The starting design is an antibody Fv that sits against the helices of a carrier domain-containing protein from Streptomycetaceae, with its third heavy-chain loop making much of the contact.

Target: MNGRELLAQCVSAPGVLDSLTDDQDLREAGLNSGEIVLAVMRLEERLGRALDDDEIASVTTIAGIDALLRPAGGPTADTQDAA

Starting design: VH: EVQLVESGGGLVQPGGSLRLSCAASGFSVSKASMNWVRQAPGKGLEWVGEIKSKKDGSTTHYAESVKGRFTISRDDSKNSLYLQMNSLKTEDTAVYYCARRLTVPMDPDFSISFLYPWGQGTTVTVSS VL: DIVMTQTPLSLSVTPGQPASISCKSSQSLVNSYGYTGLNWVLQKPGQSPQRLIYEVSNRDSGVPDRFSGSGSGTDFTLKISRVEAEDVGVYYCMQEQDHATFGQGTKLEIK

Computed backbone of the complex, before any changes:
Amino acid sequence: MNGRELLAQCVSAPGVLDSLTDDQDLREAGLNSGEIVLAVMRLEERLGRALDDDEIASVTTIAGIDALLRPAGGPTADTQDAA
Amino acid sequence: EVQLVESGGGLVQPGGSLRLSCAASGFSVSKASMNWVRQAPGKGLEWVGEIKSKKDGSTTHYAESVKGRFTISRDDSKNSLYLQMNSLKTEDTAVYYCARRLTVPMDPDFSISFLYPWGQGTTVTVSS
Amino acid sequence: DIVMTQTPLSLSVTPGQPASISCKSSQSLVNSYGYTGLNWVLQKPGQSPQRLIYEVSNRDSGVPDRFSGSGSGTDFTLKISRVEAEDVGVYYCMQEQDHATFGQGTKLEIK
């Protein structure tokens, strides 16, 4: 699952996502606070863990959500449970 | 998965002490505001207190009804939250829940918060 | 502290009929950015509290669409369009501007 697919489950009008670029700020693009909160909750459910403050702050763009959904990156390359 | 599990409840006499534990999985208790909420038999929910995240200074805050008698702490190595209850009164009889305060920033100076998730609760009975 | 007042404190409803619960706060829950920190929580018999509605009208994950929230400022309403047996429990409104405060609860029973 990618960031656009996840957000489609969180917004009342999924078609609004078609006009967004991956770097566009979701709040400025018209997603309301409830939709952003739901996205954080869905991310936590998918990842099987809570997001920390920095990760929550990155839930402002589709690209930020995509980065959180990728397996644990960096030098260790450890894979996170997606449950 | 994100979970909270309380334990340590039981029967205790007035004036006694009891320590409740809340084991967290799926996140670090040091990175969140952790809260205790209680519910007396046949009564509504009452906030008991909180401990702020490490980033926010680990400060503690309490409802007036428990101030001076209850202490909230956490142990990062066990990823656990504690409620030390001293000088217990019959009015302290309740189910005690731990809960994480999820805070989501919306604008530069504004965040939305709510208690999520909640534990299953542990029962404390204060009776002679 | 912000006082949350619920009415009614008890409801007895025939299955399939609607239910409505009112919540009033002692001061506006709208912050300077226009957000309203009013949530609804359900405690089913023998269970821990679970969130139903956040920020007035947003349903939490897995909450059926027969639940709806509305309101503004100091006056808020939770509606259940068709009550089912599984909806029994105690409903609370709550706010979290500083720390959580709860309404007294509304006990929903099946008649």
């Amino acid at each position: 699952m990618n960031g656009r697919e996840l957000l489609a489950q969180c917004v009342s009008a999924p078609g609004v996502l078609d006009s967004l670029t991956d770097d566009q700020d979701l709040r400025e693009a018209g997603l309301n606070s409830g939709e952003i909160v739901l996205a954080v909750m869905r991310l936590e459910e998918r990842l099987g863990r809570a997001l920390d403050d920095d990760e929550i702050a990155s839930v402002t763009t589709i690209a930020g959500i995509d980065a959180l959904l990728r397996p644990a990156g960096g030098p260790t390359a450890d894979t996170q449970d997606a449950a | 998965e994100v979970q909270l599990v309380e334990s340590g409840g039981g029967l205790v006499q007035p004036g006694g002490s009891l320590r409740l534990s809340c084991a967290a999985s799926g996140f670090s208790v040091s990175k969140a505001s952790m809260n205790w909420v209680r519910q007396a038999p046949g009564k509504g929910l009452e906030w008991v207190g909180e401990i702020k995240s490490k980033k926010d200074g680990s400060t503690t805050h309490y409802a007036e009804s428990v101030k001076g008698r209850f202490t909230i702490s956490r142990d990062d190595s066990k990823n656990s939250l504690y409620l030390q209850m001293n000088s217990l009164k019959t009015e302290d009889t309740a189910v005690y829940y731990c809960a994480r305060r999820l805070t989501v920033p919306m604008d530069p100076d504004f965040s939305i918060s709510f208690l999520y998730p909640w534990g299953q609760g542990t029962t404390v009975t204060v009776s002679s | 502290d912000i006082v949350m007042t619920q009415t009614p404190l008890s409801l007895s409803v025939t299955p399939g009929q609607p239910a409505s619960i009112s919540c009033k706060s002692s001061q506006s829950l709208v912050n300077s950015y226009g957000y309203t920190g009013l949530n609804w929580v359900l405690q089913k018999p023998g269970q821990s509290p679970q969130r139903l509605i956040y920020e007035v009208s947003n349903r939490d994950s897995g909450v059926p669409d027969r639940f709806s929230g509305s309101g503004s400022g100091t006056d808020f309403t939770l509606k259940i369009s068709r009550v089912e047996a599984e909806d029994v429990g105690v409903y609370y409104c709550m706010q979290e501007q500083d720390h959580a405060t709860f309404g007294q609860g509304t006990k929903l029973e099946i008649k």

Structures and outcomes here are all computed, so every change in binding is a prediction rather than a measurement. HC and LC mark the binder's heavy and light chains, each numbered sequentially.

In CDR-H3, HC L102, V104, P105, I112, F114 and Y116 cover a hydrophobic patch made of target V37, V40, M41 and I56. Beside it, HC R100 forms a salt bridge with target E44. CDR-H1 lies against the target loop at A50, while the light chain meets target S33 and G34.

Any binding penalty from HC L102->H/D107->E? None; the prediction is a bonus, and this becomes the working design. In CDR-H3, HC 102 trades packing on target V40 for a hydrogen bond to E44, while HC 107 only grazes target R27 before and after. Elsewhere, LC S61 gains a hydrogen bond to target E45 and LC E55 loses one to target S33. Neither edit can be credited alone.

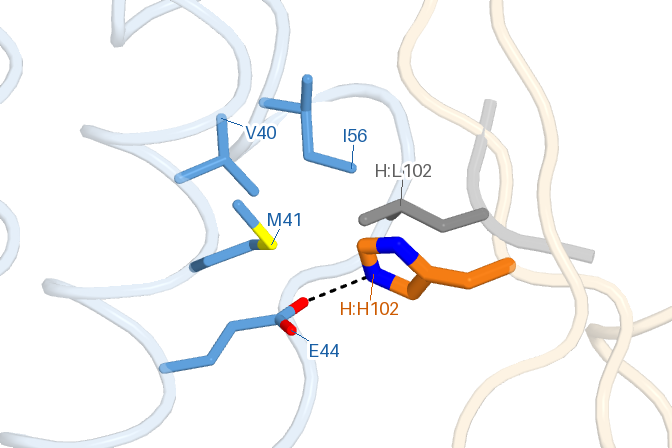
HC L102->H, with the old side chain gray, the new one orange, and target V40, M41, E44 and I56 blue. Dashes in these pictures mark polar contacts in a single prediction; the text follows the consensus of the predictions, so the two can differ.

What's the binding verdict on HC F27->W/LC N58->D? Unfavorable: weaker predicted binding. The larger ring in CDR-H1 still rests on target A50, but the aspartate in CDR-L2 largely gives up the asparagine's contact with target G34. The HC R100 salt bridge and HC M106's backbone hydrogen bond to target R27 also disappear, suggesting a disturbance beyond the edited sites.

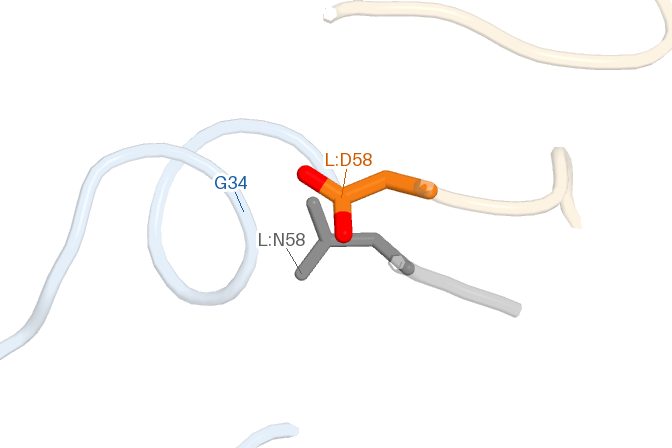
LC N58->D beside target G34.

In the model, does HC H102->L/HC M106->I/LC D60->F tighten or loosen the complex? It loosens it. HC 102 loses its hydrogen bond to target E44, and the branched isoleucine at HC 106 keeps target R27 and S33 but no longer reaches I36. The phenylalanine in CDR-L2 adds packing on target M41, apparently too little to compensate.

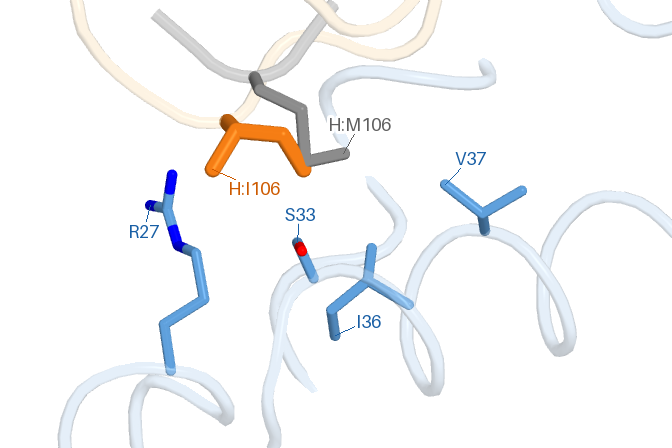
HC M106->I with target R27, S33, I36 and V37.

Following HC V104->Y/LC Y54->M, how does the binder compare with the working design? It is predicted to bind far worse, and cannot be placed reliably on the target. HC V104 normally sits on target V37 and V40. LC Y54, in the framework, packs on target G34, V37 and M41 and hydrogen-bonds to the target backbone, using a hydroxyl that methionine lacks. Either substitution could be responsible.

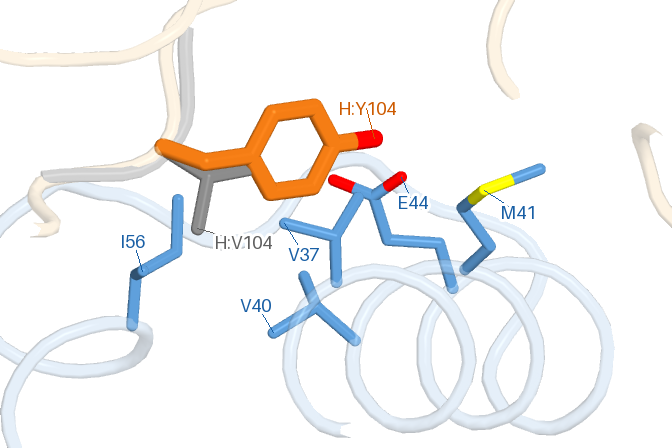
HC V104->Y with target V37, V40, M41, E44 and I56.

Is LC Y35->L/N58->L an improvement or a regression? A large predicted regression, with no dependable binding arrangement. In the working design, LC Y35 in CDR-L1 merely brushes target S33, and LC N58 lies against target G34. These modest contacts don't explain so large a loss.

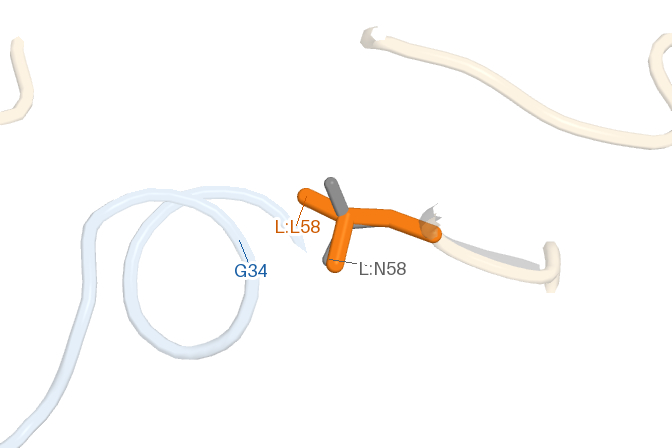
LC N58->L near target G34, with the variant laid onto the earlier design's pose.

Does HC R100->F/LC Y35->H carry a binding penalty? Yes, a heavy one in the model, which leaves the binder's position uncertain. Phenylalanine cannot replace arginine's salt bridge to target E44. That is a plausible cause, since LC Y35 has little contact to lose, but the edits are not tested separately.

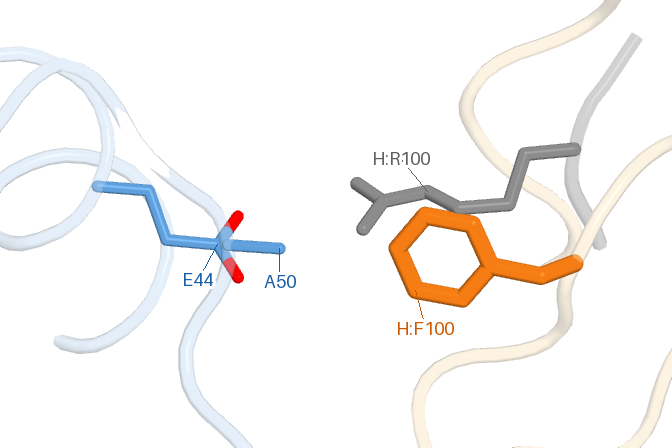
HC R100->F with target E44 and A50.

What's the verdict on HC P105->Y/LC N58->T? Strongly unfavorable: predicted binding is much weaker, and no trustworthy complex emerges. The original residues rest on target I56 and G34, respectively. Proline restricts a loop's backbone, so a bulky tyrosine might reshape CDR-H3, though there are no reliable new contacts to confirm it.

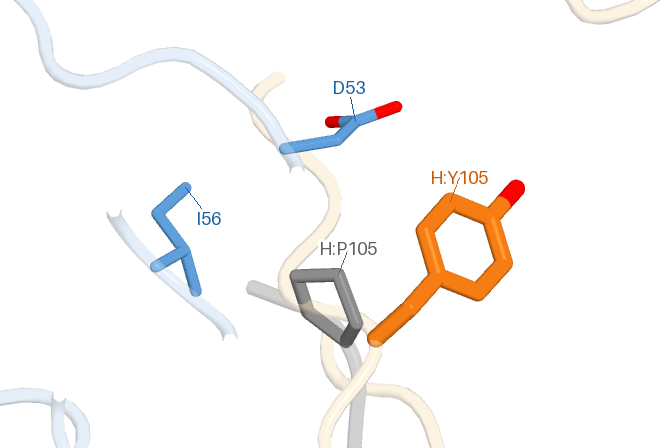
HC P105->Y with target D53 and I56.

Does HC G26->A/F27->V/H102->L tighten or loosen the modelled complex? It tightens it, and all three edits carry forward. HC A26 keeps the backbone hydrogen bond to target A50 and, with its added methyl group, packs against R49. HC V27 still touches target A50, so that contact needs no ring. The restored HC L102 swaps the bond to target E44 for packing on V40, and HC V104 regains target I56. Together, these suggest a closer nonpolar fit.

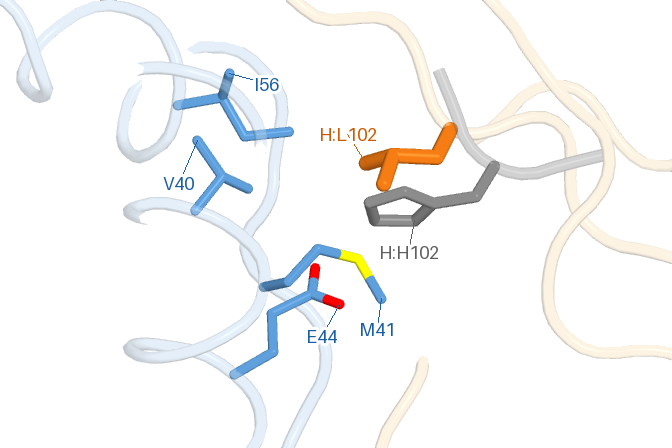
HC H102->L with target V40, M41, E44 and I56.

After HC L102->T/E107->D, how does binding compare with the working design? It is predicted to be far worse. The smaller, more polar threonine leaves target V40 and only skims I56, while HC Y116 loses target M41. HC 107 stays marginal to target R27. Thinner coverage of the hydrophobic patch may outweigh new contacts with target L51 and A57.

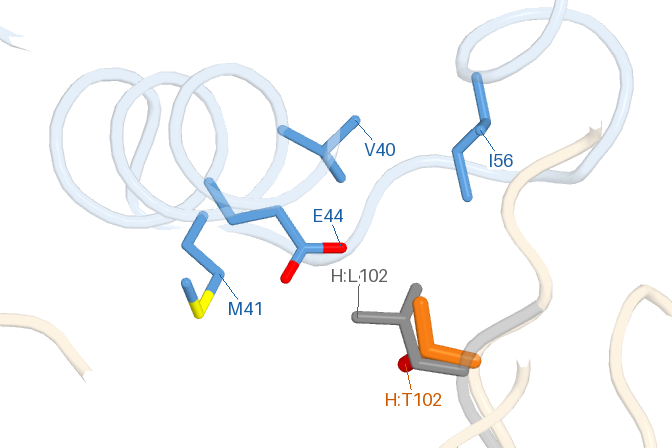
HC L102->T with target V40, M41, E44 and I56.

Is HC M106->Y/HC I112->H/LC D60->V a step forward or back? Neither; predicted binding is on par, and the working design stays. HC Y106 keeps methionine's contacts, adds packing on target R27 and N32, and hydrogen-bonds to the L31 backbone. HC H112 adds a hydrogen bond to target S33 and packing on V37, while LC 60 remains peripheral. More contacts need not improve a design, perhaps because burying polar groups costs them their bonds to water.

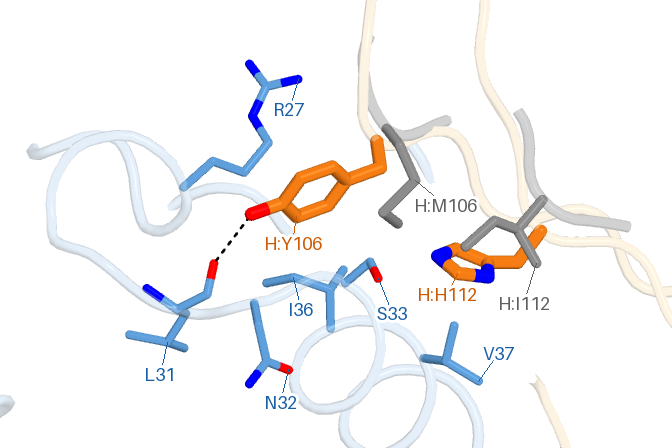
HC M106->Y/I112->H with target R27, L31, N32, S33, I36 and V37.

Any penalty from HC V104->T/M106->N? Yes, a large predicted one. Threonine is about valine's size but replaces a methyl with a hydroxyl, and it loses target V40. Asparagine keeps the backbone bond to target R27 but loses I36. Both edits put polar groups against nonpolar surface, a likely mismatch.

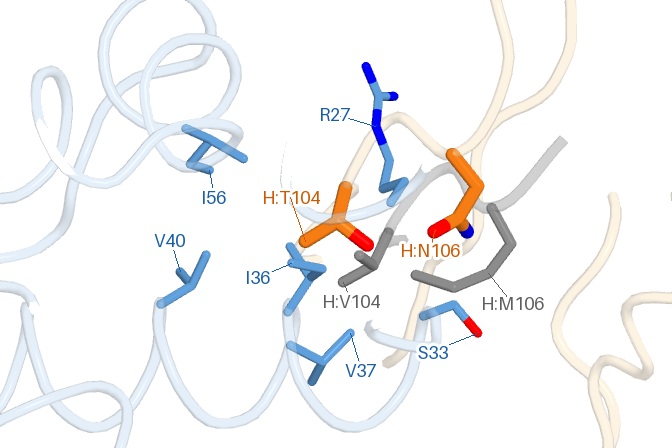
HC V104->T/M106->N with target R27, S33, I36, V37, V40 and I56.

What's the binding verdict on HC V27->F/S113->Y? Unfavorable: computed binding weakens. HC 27 touches target A50 either way, and neither residue at HC 113 in CDR-H3 holds a lasting contact. The contacts leave this result unexplained.

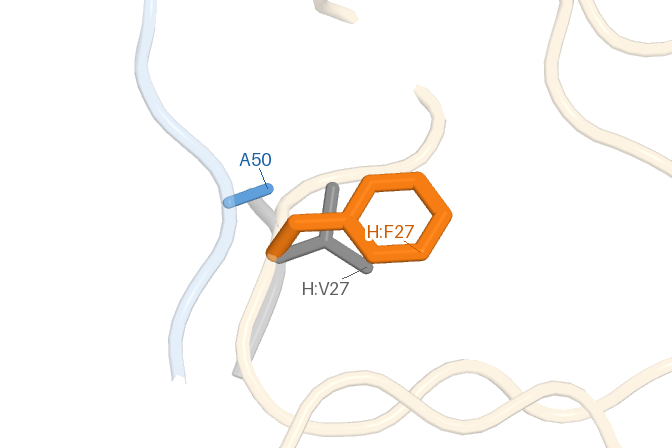
HC V27->F beside target A50.

Does HC R100->L/F114->V tighten or loosen the complex? It loosens the modelled complex greatly. Leucine drops the salt bridge to target E44, and valine misses target V37 and M41, which the phenylalanine ring covers. HC L102 picks up target M41, but that seems a poor substitute for both a charge pair and a broad packing surface.

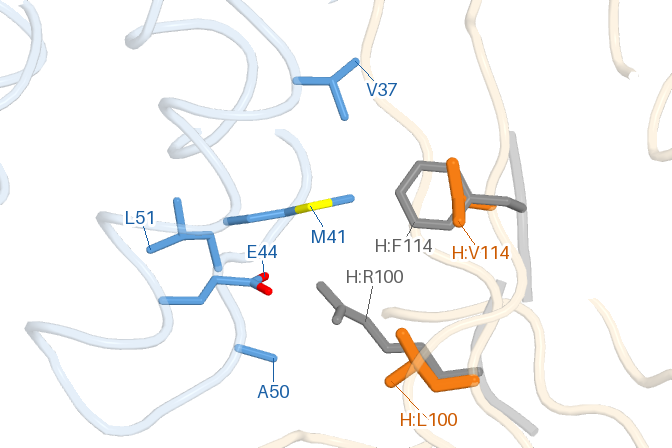
HC R100->L/F114->V with target V37, M41, E44, A50 and L51.

With HC T103->M/HC V104->Y/LC S61->K, how does the binder compare with the working design? It is expected to bind worse. HC 103 stays at the fringe of target I56, and the tyrosine keeps target V37 and V40 but loses I56, hinting that compact valine fits better. Lysine in CDR-L2 reaches target E45 and HC E107 pairs with target R27, without rescuing the variant.

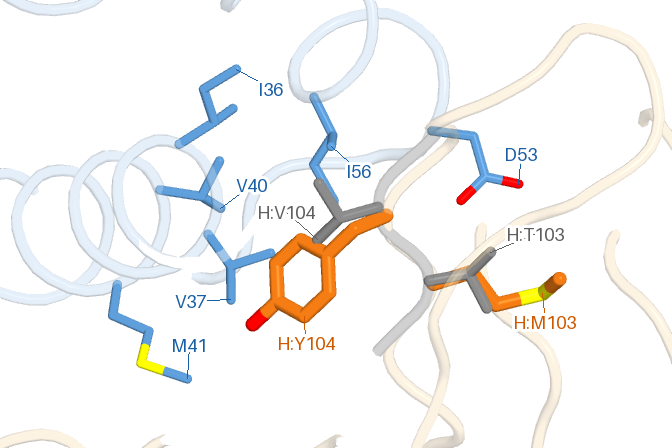
HC V104->Y/T103->M with target I36, V37, V40, M41, D53 and I56.

Is LC Y35->R/S61->R an improvement or a regression? A predicted regression. LC R35 loses most of tyrosine's packing on target S33. LC R61, where serine only grazes target R42, hydrogen-bonds to the backbone of target A8, Q9 and V11 and packs on Q9 and L38. Pinning down such a flexible side chain may offset those gains.

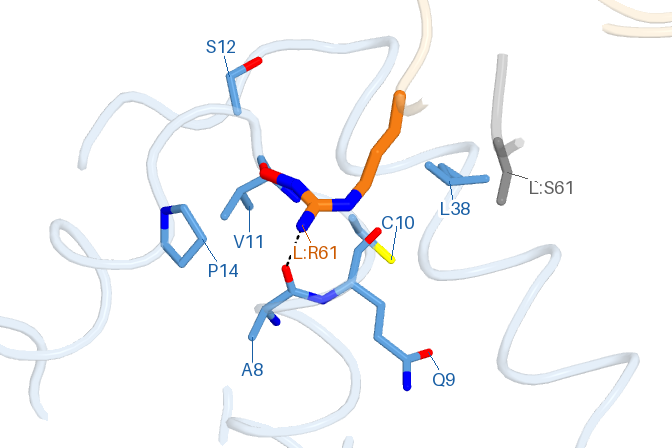
LC S61->R with target A8, Q9, C10, V11, S12, P14 and L38, with the old binder laid onto the new pose.

Is there a binding cost to HC A26->V/HC Y116->N/LC Y35->R? Yes, a steep predicted cost. HC 26 loses its packing on target R49 and its backbone bond to A50, and HC V2 lets go of both residues, as though valine were too bulky here. HC N116 hardly reaches target M41 and LC R35 leaves target S33, so the blame may be shared.

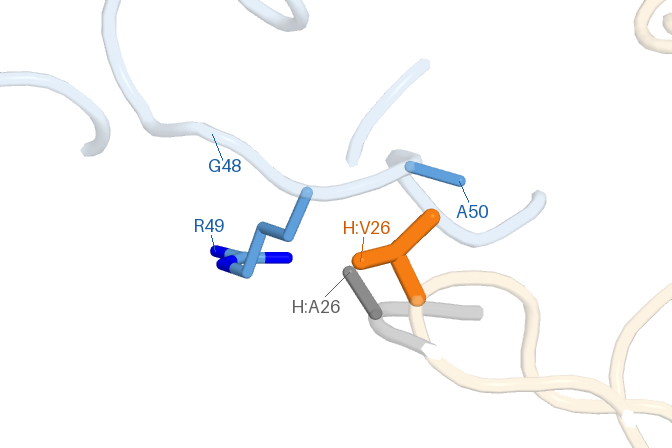
HC A26->V with target G48, R49 and A50.

What's the verdict on HC K55->R/T103->L? Favorable: stronger predicted binding, and both edits join the working design. In CDR-H2, lysine only brushes target D53, whereas arginine lies against it and forms a salt bridge with D54. Its broad, positively charged tip plausibly suits this acidic pair. HC 103 still scarcely meets target I56. Elsewhere, HC S53 hydrogen-bonds to target D53, and both HC E107 and LC Y35 engage target R27.

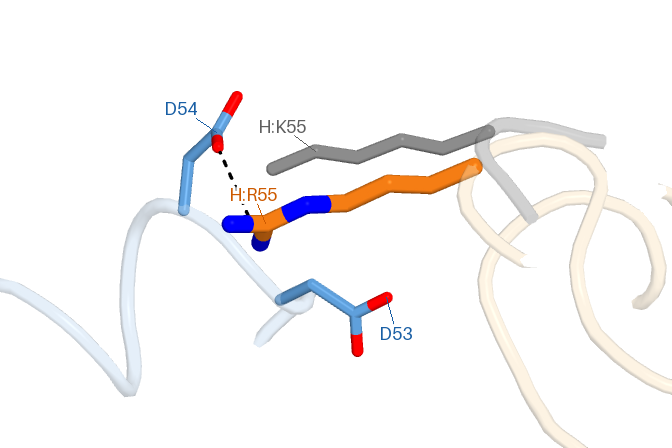
HC K55->R with target D53 and D54.

In the model, does HC E107->Q/I112->T tighten or loosen the complex? It loosens it sharply. Neutral glutamine loses the salt bridge to target R27, and LC Y35's hydrogen bond to that residue goes too. HC 112 shifts from target V37 to S33. Lost charge pairing and lost hydrophobic packing could both contribute.

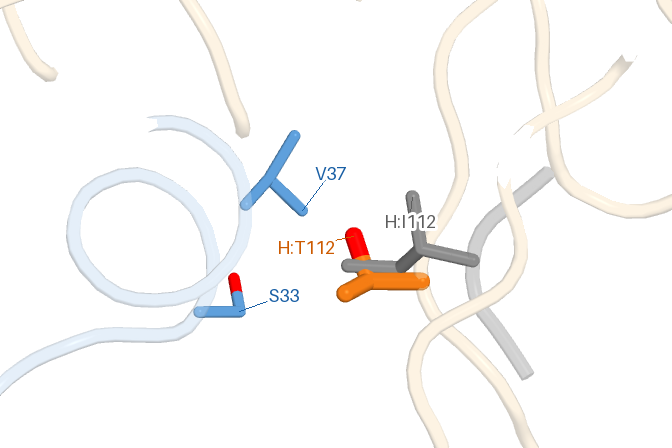
HC I112->T with target S33 and V37.

The best design overall carries HC G26->A/F27->V/K55->R/T103->L/D107->E. It is predicted to bind far better than the start, with a confidently modelled interface.

Its sequence: VH: EVQLVESGGGLVQPGGSLRLSCAASAVSVSKASMNWVRQAPGKGLEWVGEIKSKRDGSTTHYAESVKGRFTISRDDSKNSLYLQMNSLKTEDTAVYYCARRLLVPMEPDFSISFLYPWGQGTTVTVSS VL: DIVMTQTPLSLSVTPGQPASISCKSSQSLVNSYGYTGLNWVLQKPGQSPQRLIYEVSNRDSGVPDRFSGSGSGTDFTLKISRVEAEDVGVYYCMQEQDHATFGQGTKLEIK

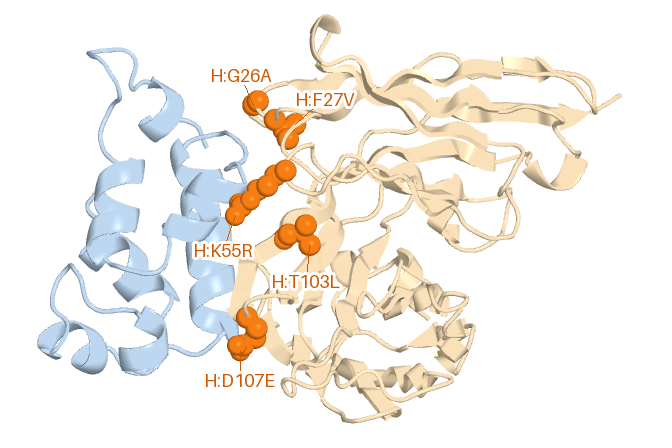
The whole final complex, with the target pale blue, the binder pale orange and side chains that differ from the start as orange spheres.

The predictions favor a nonpolar center over target V37, V40, M41 and I56: compact valine at HC 104, isoleucine at HC 112 and an aromatic ring at HC 114, supported by LC Y54. HC 106 appears to need enough reach for target I36, which methionine and tyrosine both provide. At the target's R49 and A50 loop, they favor small side chains, HC A26 and V27, with the backbone hydrogen bond intact.

Around that center, they favor complementary charges: HC R100 for target E44, HC R55 for target D53 and D54, and HC E107 for target R27. Because every variant combines edits, these individual preferences remain inferences. On that evidence, avoid small polar residues over the hydrophobic patch, extra bulk at HC 26, 104 or 105, and removal of the charge pairs. New contacts at the edge are unlikely to repay lost packing in the center.